Designing a nanobody against the HicB family antitoxin of Vagococcus fluvialis

The target is this type II toxin-antitoxin system antitoxin, or possibly one domain of it: MELVEYVAVFQELNDQFYVFFPDLPGVETFGNSLVASKEEAEKILQDSIIDTSNIPVATNIGRFEELYPKDILSLVQAKI

The starting nanobody (VHH) is: QVQLVESGGGLVQAGGSLRLSCAASGRTISTYVVGWFRQAPGKEREIVGAILPNSRLTYYADSVRGRVTISRDYAQNTVYLQMNSLKPEDTAVYYCAAAEGWVFREIPKPSLYDYWGQGTQVTVSS

The predicted pose of the binder on its target:
């Protein structure tokens, strides 16, 4: 099993979470709890990977900690 | 410039439903966050919900979550607020507002929004 890993950014507003992947434009989702939003993030990341021969480069999480200092960041894995 | 006009307000019995429309002119608003706000007498203007530019993603205030749905009609340059199971507490003037630039945590703040409609009255009787 081969895995790729991307940073997801979680922005909370009133227990609703907007989730996006800065390295993967247009890959975004919602969740009604942190747990649900993590599940949605895993699902949408996996669904976004169609062509395993041309996978975008993943940026180090430290860069996104600088860009999104108030947001929850998590590494999310997908099988390739 | 963008002009927004709300419609669809009126008197409705508690438990009923109402669909509000926010028609935009001047520019297409498909790339804008569109928020619905309401203001009851003696209260501050509060967020009801918003739809993000990609139209799949919506935010709803807790007081209405599960009872409202926001949608877009790109061809009509219009955003709708469908309200169900209406309560007397939902009585207010309802406003739509649009913002071209946005950050998710700012969506409930009226100051995010550059363009506002004049409002439509919704009255829910018991």

The site covers target strand residues Phe10 to Leu13, Gln16 to Tyr18 and Glu28 to Phe30, plus loop residues Asn14, Asp15, Asn32 and Asp71. It mixes hydrophobic side chains with amides and acids, and the binder meets it with CDR2, CDR3 and some framework. Numbering is sequential along each chain, not an antibody scheme. All structures and outcomes here are computed, and none has been confirmed by experiment.

1. Y59M in CDR2 is computed to be unfavorable. The binder's Tyr59 lies against target Leu13, Asn14 and Gln16, whereas the methionine variant cannot be placed reliably. A flexible chain is probably a poor replacement for a broad ring here.

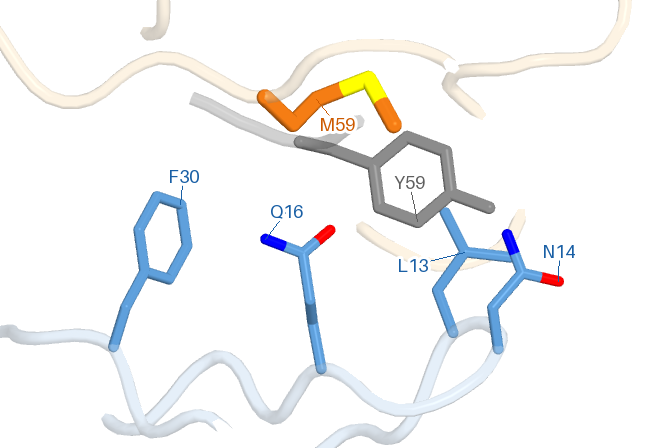
Y59M, with the old side chain gray, the new one orange, and target Leu13, Asn14 and Gln16 blue. These views use one predicted model apiece and draw its polar contacts as dashes; a bond that most other predictions lack is treated as absent in the text.

2. With L57I, T58S, Y59F and F104L together, predicted affinity falls. In the starting design, binder Leu57 covers target Tyr18 and Glu28 to Phe30, while Phe104 in CDR3 meets target Gln11, Leu13, Tyr18 and Phe30. Each substitution looks conservative, yet the binding mode becomes uncertain, and no single one can be blamed.

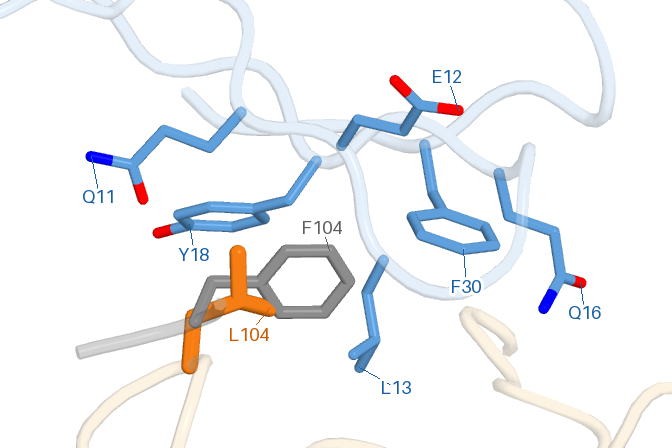
F104L beside target Gln11, Leu13, Tyr18 and Phe30.

3. R56K with F104V leaves predicted affinity about level, and neither is kept. Binder position 56 has no lasting contact with either side chain. Valine reaches the same target residues as Phe104, suggesting that a smaller hydrophobe can serve, although framework Arg65 loses its hydrogen bond to the target's Asn14 backbone.

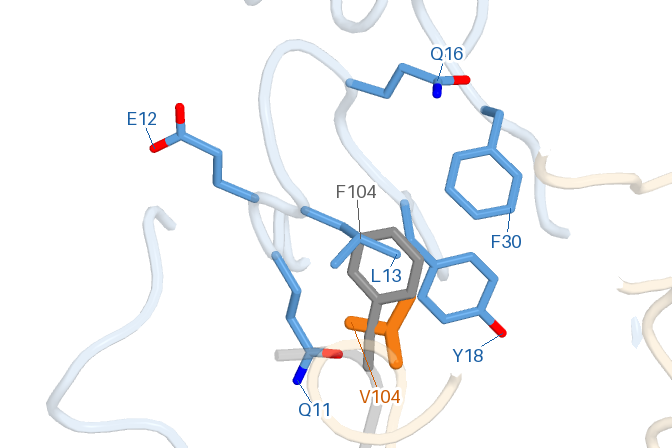
F104V among target Gln11, Leu13, Tyr18 and Phe30.

4. T58W, Y59L, W102I and F104K are strongly disfavored by the calculation, and no clear binding mode remains. The set removes rings that face target Leu13 and Tyr18, including the binder's Trp102, which rests on that tyrosine. Putting a charged lysine on this hydrophobic surface may add to the cost.

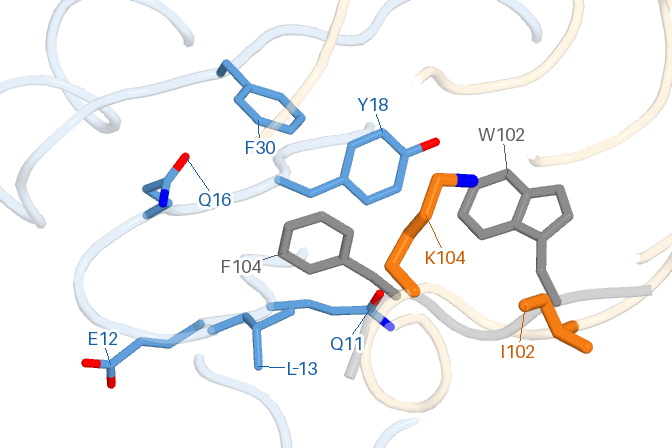
F104K and W102I laid onto the earlier pose, near target Leu13, Tyr18 and Phe30.

5. With L57I alone, the modelled interface improves, making this the running best. Isoleucine keeps this CDR2 position against target Tyr18, Glu28, Thr29 and Phe30, while binder Phe104 loses touch with target Phe30. The contacts do not explain the gain; perhaps the more constrained, beta-branched side chain fits the strand surface better.

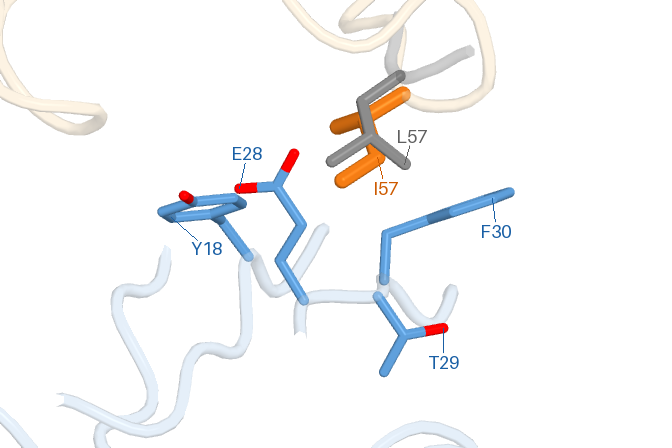
L57I against target Tyr18, Glu28, Thr29 and Phe30.

6. T31D plus F104Y makes predicted affinity fall sharply. Thr31 in CDR1 has no regular partner, whereas binder Phe104 sits against target Gln11, Leu13 and Tyr18. That casts suspicion on the tyrosine, but the new complex is too uncertain to inspect.

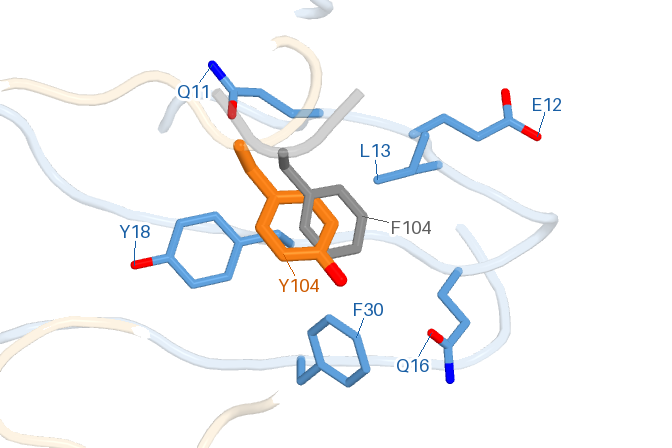
F104Y near target Gln11, Leu13 and Tyr18.

7. F104Y by itself is also computed to be highly unfavorable, again without a dependable placement. The added hydroxyl is therefore enough to do the damage. In this background it may be buried near target Leu13 and Tyr18 without a good hydrogen bond to repay the loss of water.

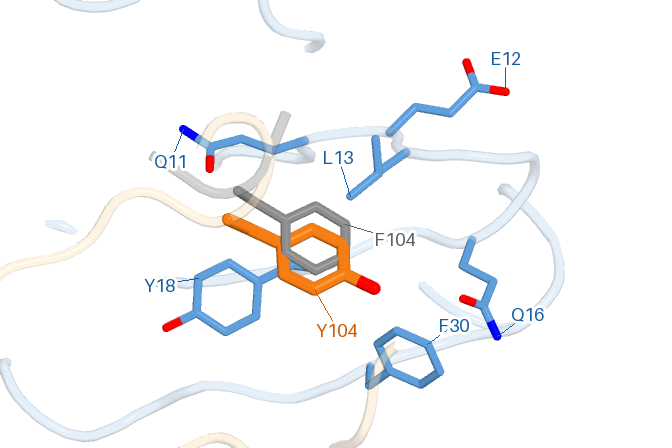
F104Y with target Leu13, Gln16 and Tyr18.

8. Under N54K, Y59L, F104N and R105Y, the modelled interface deteriorates. Binder Asn54 gives up a hydrogen bond to target Glu28, and binder Arg105 a salt bridge to target Asp71. The nanobody adopts a different pose: its Lys54 pairs with target Glu5, its Asn104 meets target Glu65, its Tyr105 meets target Lys70, and its Leu59 has no consistent partner. These contacts say little about fit at the original site.

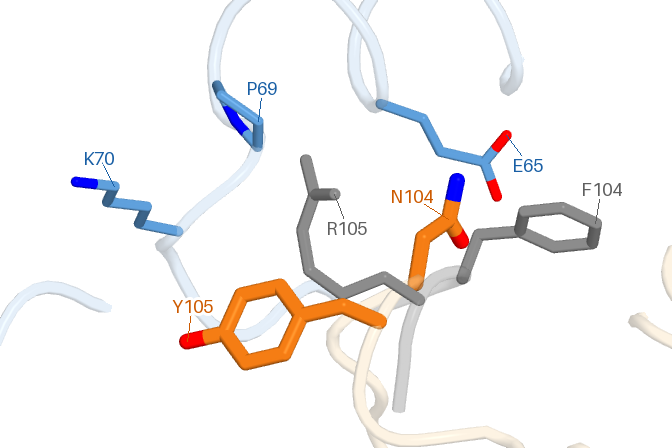
F104N and R105Y near target Glu65, Pro69 and Lys70, with the old binder laid onto the new pose.

9. The calculation heavily disfavors F104L with R105L. These CDR3 substitutions remove both the ring beside target Leu13 and Tyr18 and the charge that pairs with target Asp71, and the binder finds no settled position. Leucine offers a carboxylate no polar partner, which may be part of the reason.

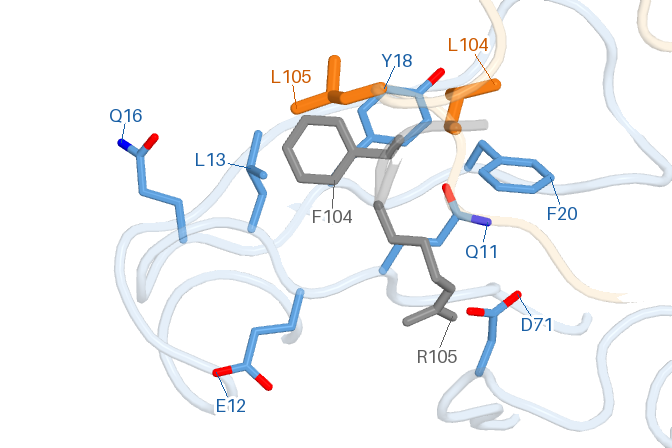
F104L and R105L with target Leu13, Tyr18 and Asp71.

10. Combining L52I, N54L, R56M and V103L sends predicted affinity steeply down. In the running best, binder Leu52 contacts target Tyr18 and binder Asn54 hydrogen-bonds to target Glu28, while the other two positions only graze the target. The variant's placement is unresolved, so altered packing at 52 and lost polarity at 54 are only candidate causes.

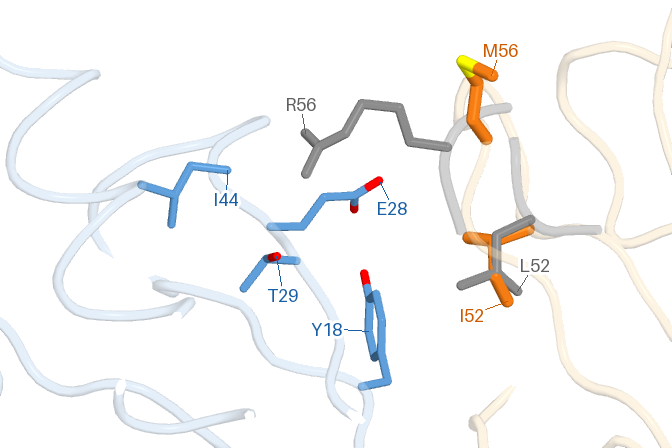
L52I and R56M near target Tyr18, Glu28, Thr29 and Ile44.

11. L52G, N54T, I57L and F104L are computed to be very unfavorable, leaving no trustworthy complex. Besides undoing the helpful isoleucine, the set deletes the side chain at binder position 52 and shrinks the one at 104. Both touch target Tyr18, which plausibly ends up poorly covered.

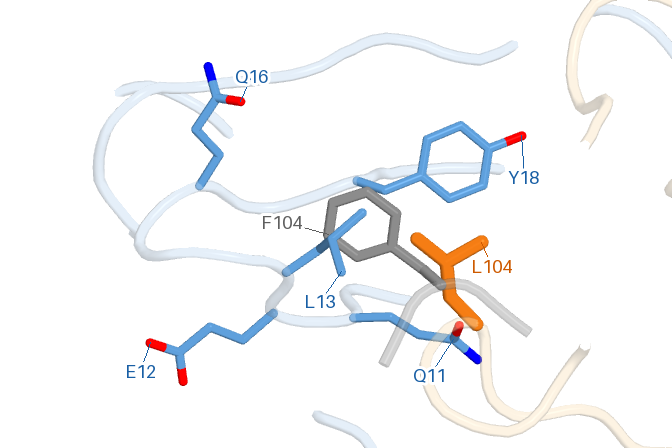
F104L next to target Gln11, Leu13 and Tyr18.

12. With R105Y and P110L, predicted affinity rises, and both join Ile57 in the running best. Binder position 105 trades its salt bridge with target Asp71 for packing against target Gln11, and binder Phe104 gains contact with target Phe17. The charge pair is evidently dispensable. Position 110 has no persistent contact before or after, but replacing proline could reshape CDR3, so the credit belongs to the pair.

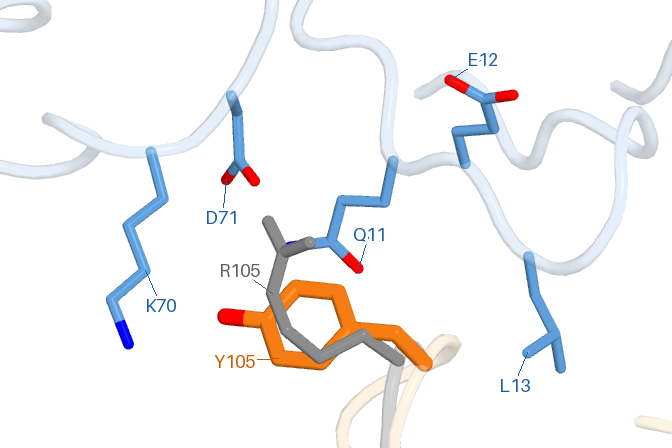
R105Y beside target Gln11, Lys70 and Asp71.

13. F104Y on this new background makes the modelled interface deteriorate badly. Binder Phe104 contacts target Gln11, Leu13, Phe17 and Tyr18, and its backbone hydrogen-bonds to that glutamine. With tyrosine no convincing arrangement emerges, so the changes at 105 and 110 apparently do not accommodate the hydroxyl.

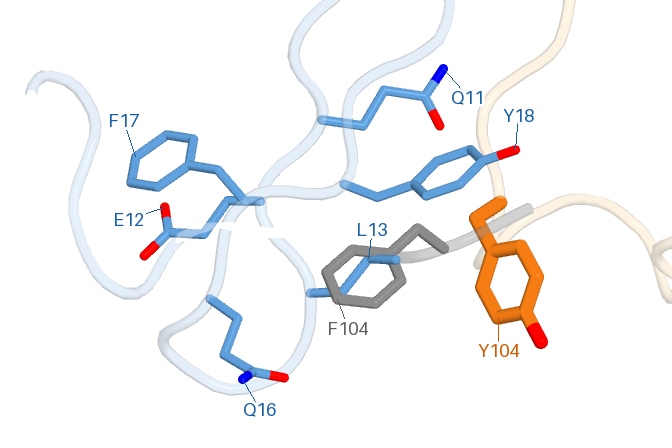
F104Y among target Gln11, Leu13, Phe17 and Tyr18.

14. Y59T with Y105F is strongly disfavored by the calculation, and the binder's position becomes uncertain. Threonine is probably too short to span target Leu13, Asn14 and Gln16 as tyrosine does. The ring beside target Gln11 loses its hydroxyl at the same time, and the two effects cannot be separated.

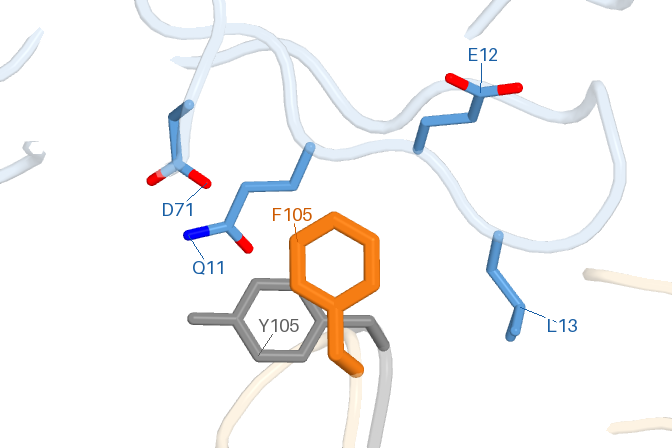
Y105F laid onto the earlier pose, near target Gln11 and Asp71.

15. For I57G with Y59M, predicted affinity falls a long way. Glycine only brushes target Phe30, where isoleucine also covers target Tyr18, Glu28 and Thr29. Methionine keeps target Leu13 but loses Asn14 and Gln16. Hydrogen bonds from binder Asn54 and Asp62 disappear too, as does the contact of binder Phe104 with target Phe17, suggesting that thinning CDR2 loosens the wider interface.

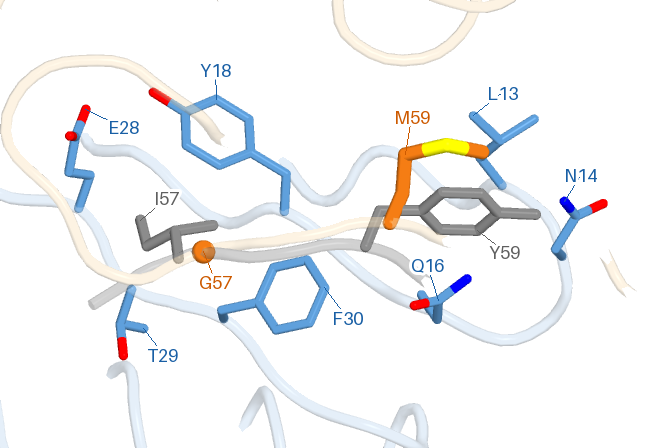
Y59M and I57G facing target Leu13, Gln16, Tyr18 and Phe30.

16. V33A, T58A, Y59W and F104Y are favored by the calculation, and all four enter the running best. Binder Trp59 keeps the contacts of the old tyrosine and adds a hydrogen bond to the target's Leu13 backbone. Binder Tyr104 stays against target Gln11, Leu13 and Tyr18, loses the Phe17 contact and the bond to Gln11, and now hydrogen-bonds to the target's Gln16 backbone. The binder's Ala33 remains without steady contact and its Ala58 stays marginal, while its Asn54 and Asp62 lose their bonds to target Glu28 and Asn14. Since F104Y alone is disfavored, the accompanying substitutions probably let the hydroxyl reach a partner, though which of them matters is unknown.

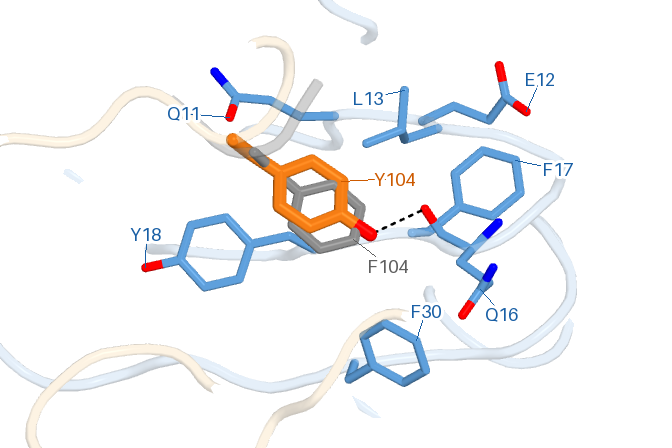
F104Y with target Gln11, Leu13, Gln16 and Tyr18.

17. L52S with Y105H is computed to be markedly unfavorable, with no reliable geometry. In the running best, binder Leu52 touches target Tyr18, and binder Tyr105 now lies against target Gln11 and Asp71, hydrogen-bonding to the latter. Serine offers less hydrophobic surface, and histidine may not reach as far as tyrosine.

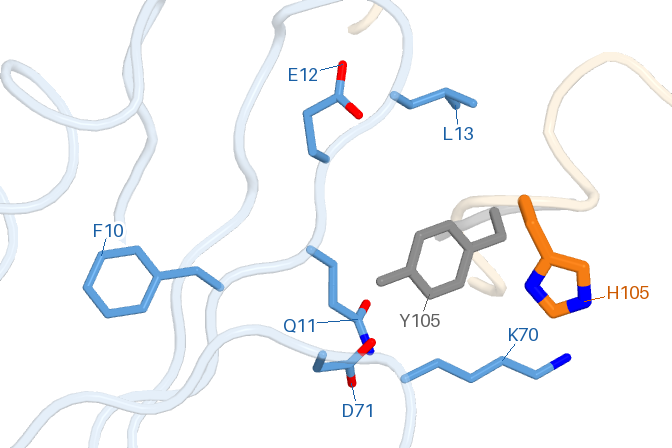
Y105H laid onto the earlier pose, near target Gln11, Lys70 and Asp71.

18. After A58I, Y104Q, Y105S and P108L, the modelled interface deteriorates severely. CDR3 loses both hydrogen-bonding tyrosines and the proline that rests on target Leu13. Lost packing and a looser loop are likely contributors, but the prediction is too ill-defined to tell.

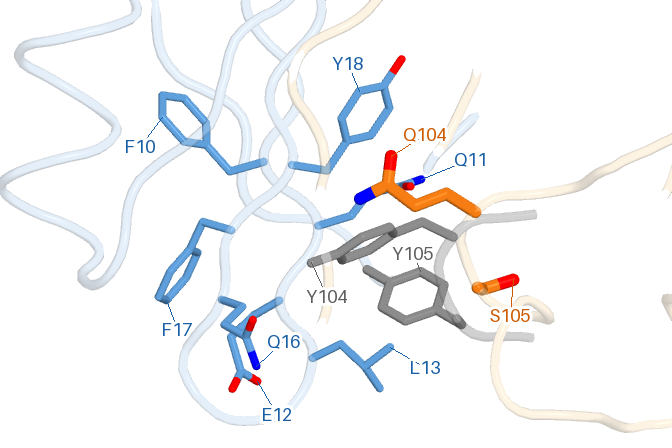
Y104Q and Y105S laid onto the earlier pose, near target Gln11, Leu13, Gln16 and Tyr18.

19. L52I with I57V brings a large fall in predicted affinity. Binder position 52 still touches target Tyr18, but valine at 57 retains only target Phe30, losing Tyr18, Glu28 and Thr29. Valine is just one carbon smaller than isoleucine, so reach appears important here, although L52I may contribute.

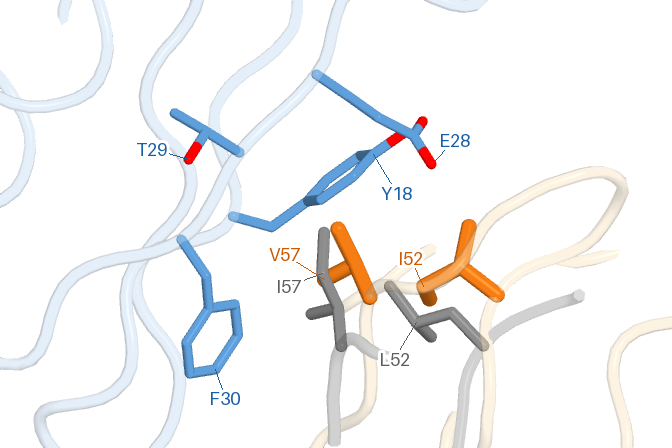
I57V and L52I against target Tyr18, Glu28, Thr29 and Phe30.

The best design overall is variant 16, which carries V33A, L57I, T58A, Y59W, F104Y, R105Y and P110L. Its interface is confidently modelled and computed to be far more favorable than the starting one.

Its sequence is: QVQLVESGGGLVQAGGSLRLSCAASGRTISTYAVGWFRQAPGKEREIVGAILPNSRIAWYADSVRGRVTISRDYAQNTVYLQMNSLKPEDTAVYYCAAAEGWVYYEIPKLSLYDYWGQGTQVTVSS

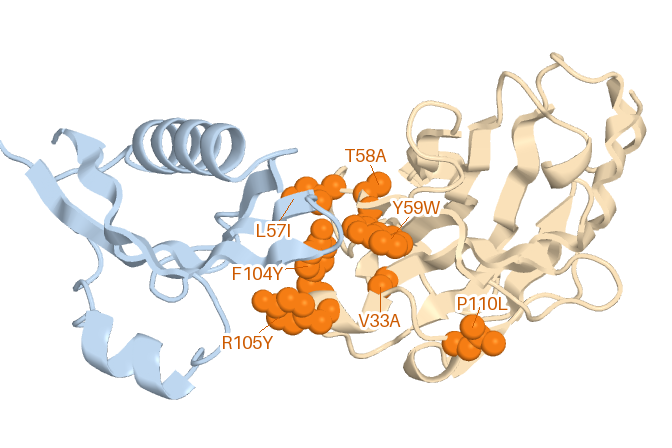
The final complex, with the target pale blue, the binder pale orange and side chains that differ from the start as orange spheres.

The predictions favor a binder that covers target Leu13, Tyr18 and Phe30 with hydrophobic side chains and hydrogen-bonds to the nearby backbone. In CDR2, that means leucine at 52, isoleucine at 57 and a large aromatic hydrogen-bond donor at 59, tryptophan in the best design. Polar support runs from binder Ser55 to target Glu28, from the binder's Tyr60 backbone to target Gln16, and from binder Arg65 to target Asn14 and Asn32.

In CDR3, the predictions favor Trp102 on target Tyr18, Pro108 on target Leu13, and Tyr105 against target Gln11 and Asp71. Binder position 104 suits phenylalanine, with tyrosine favored only alongside the substitutions at 33, 58 and 59. The calculations argue against shortening 57, removing the ring at 59, adding the hydroxyl at 104 in isolation, or stripping several aromatic contacts at once.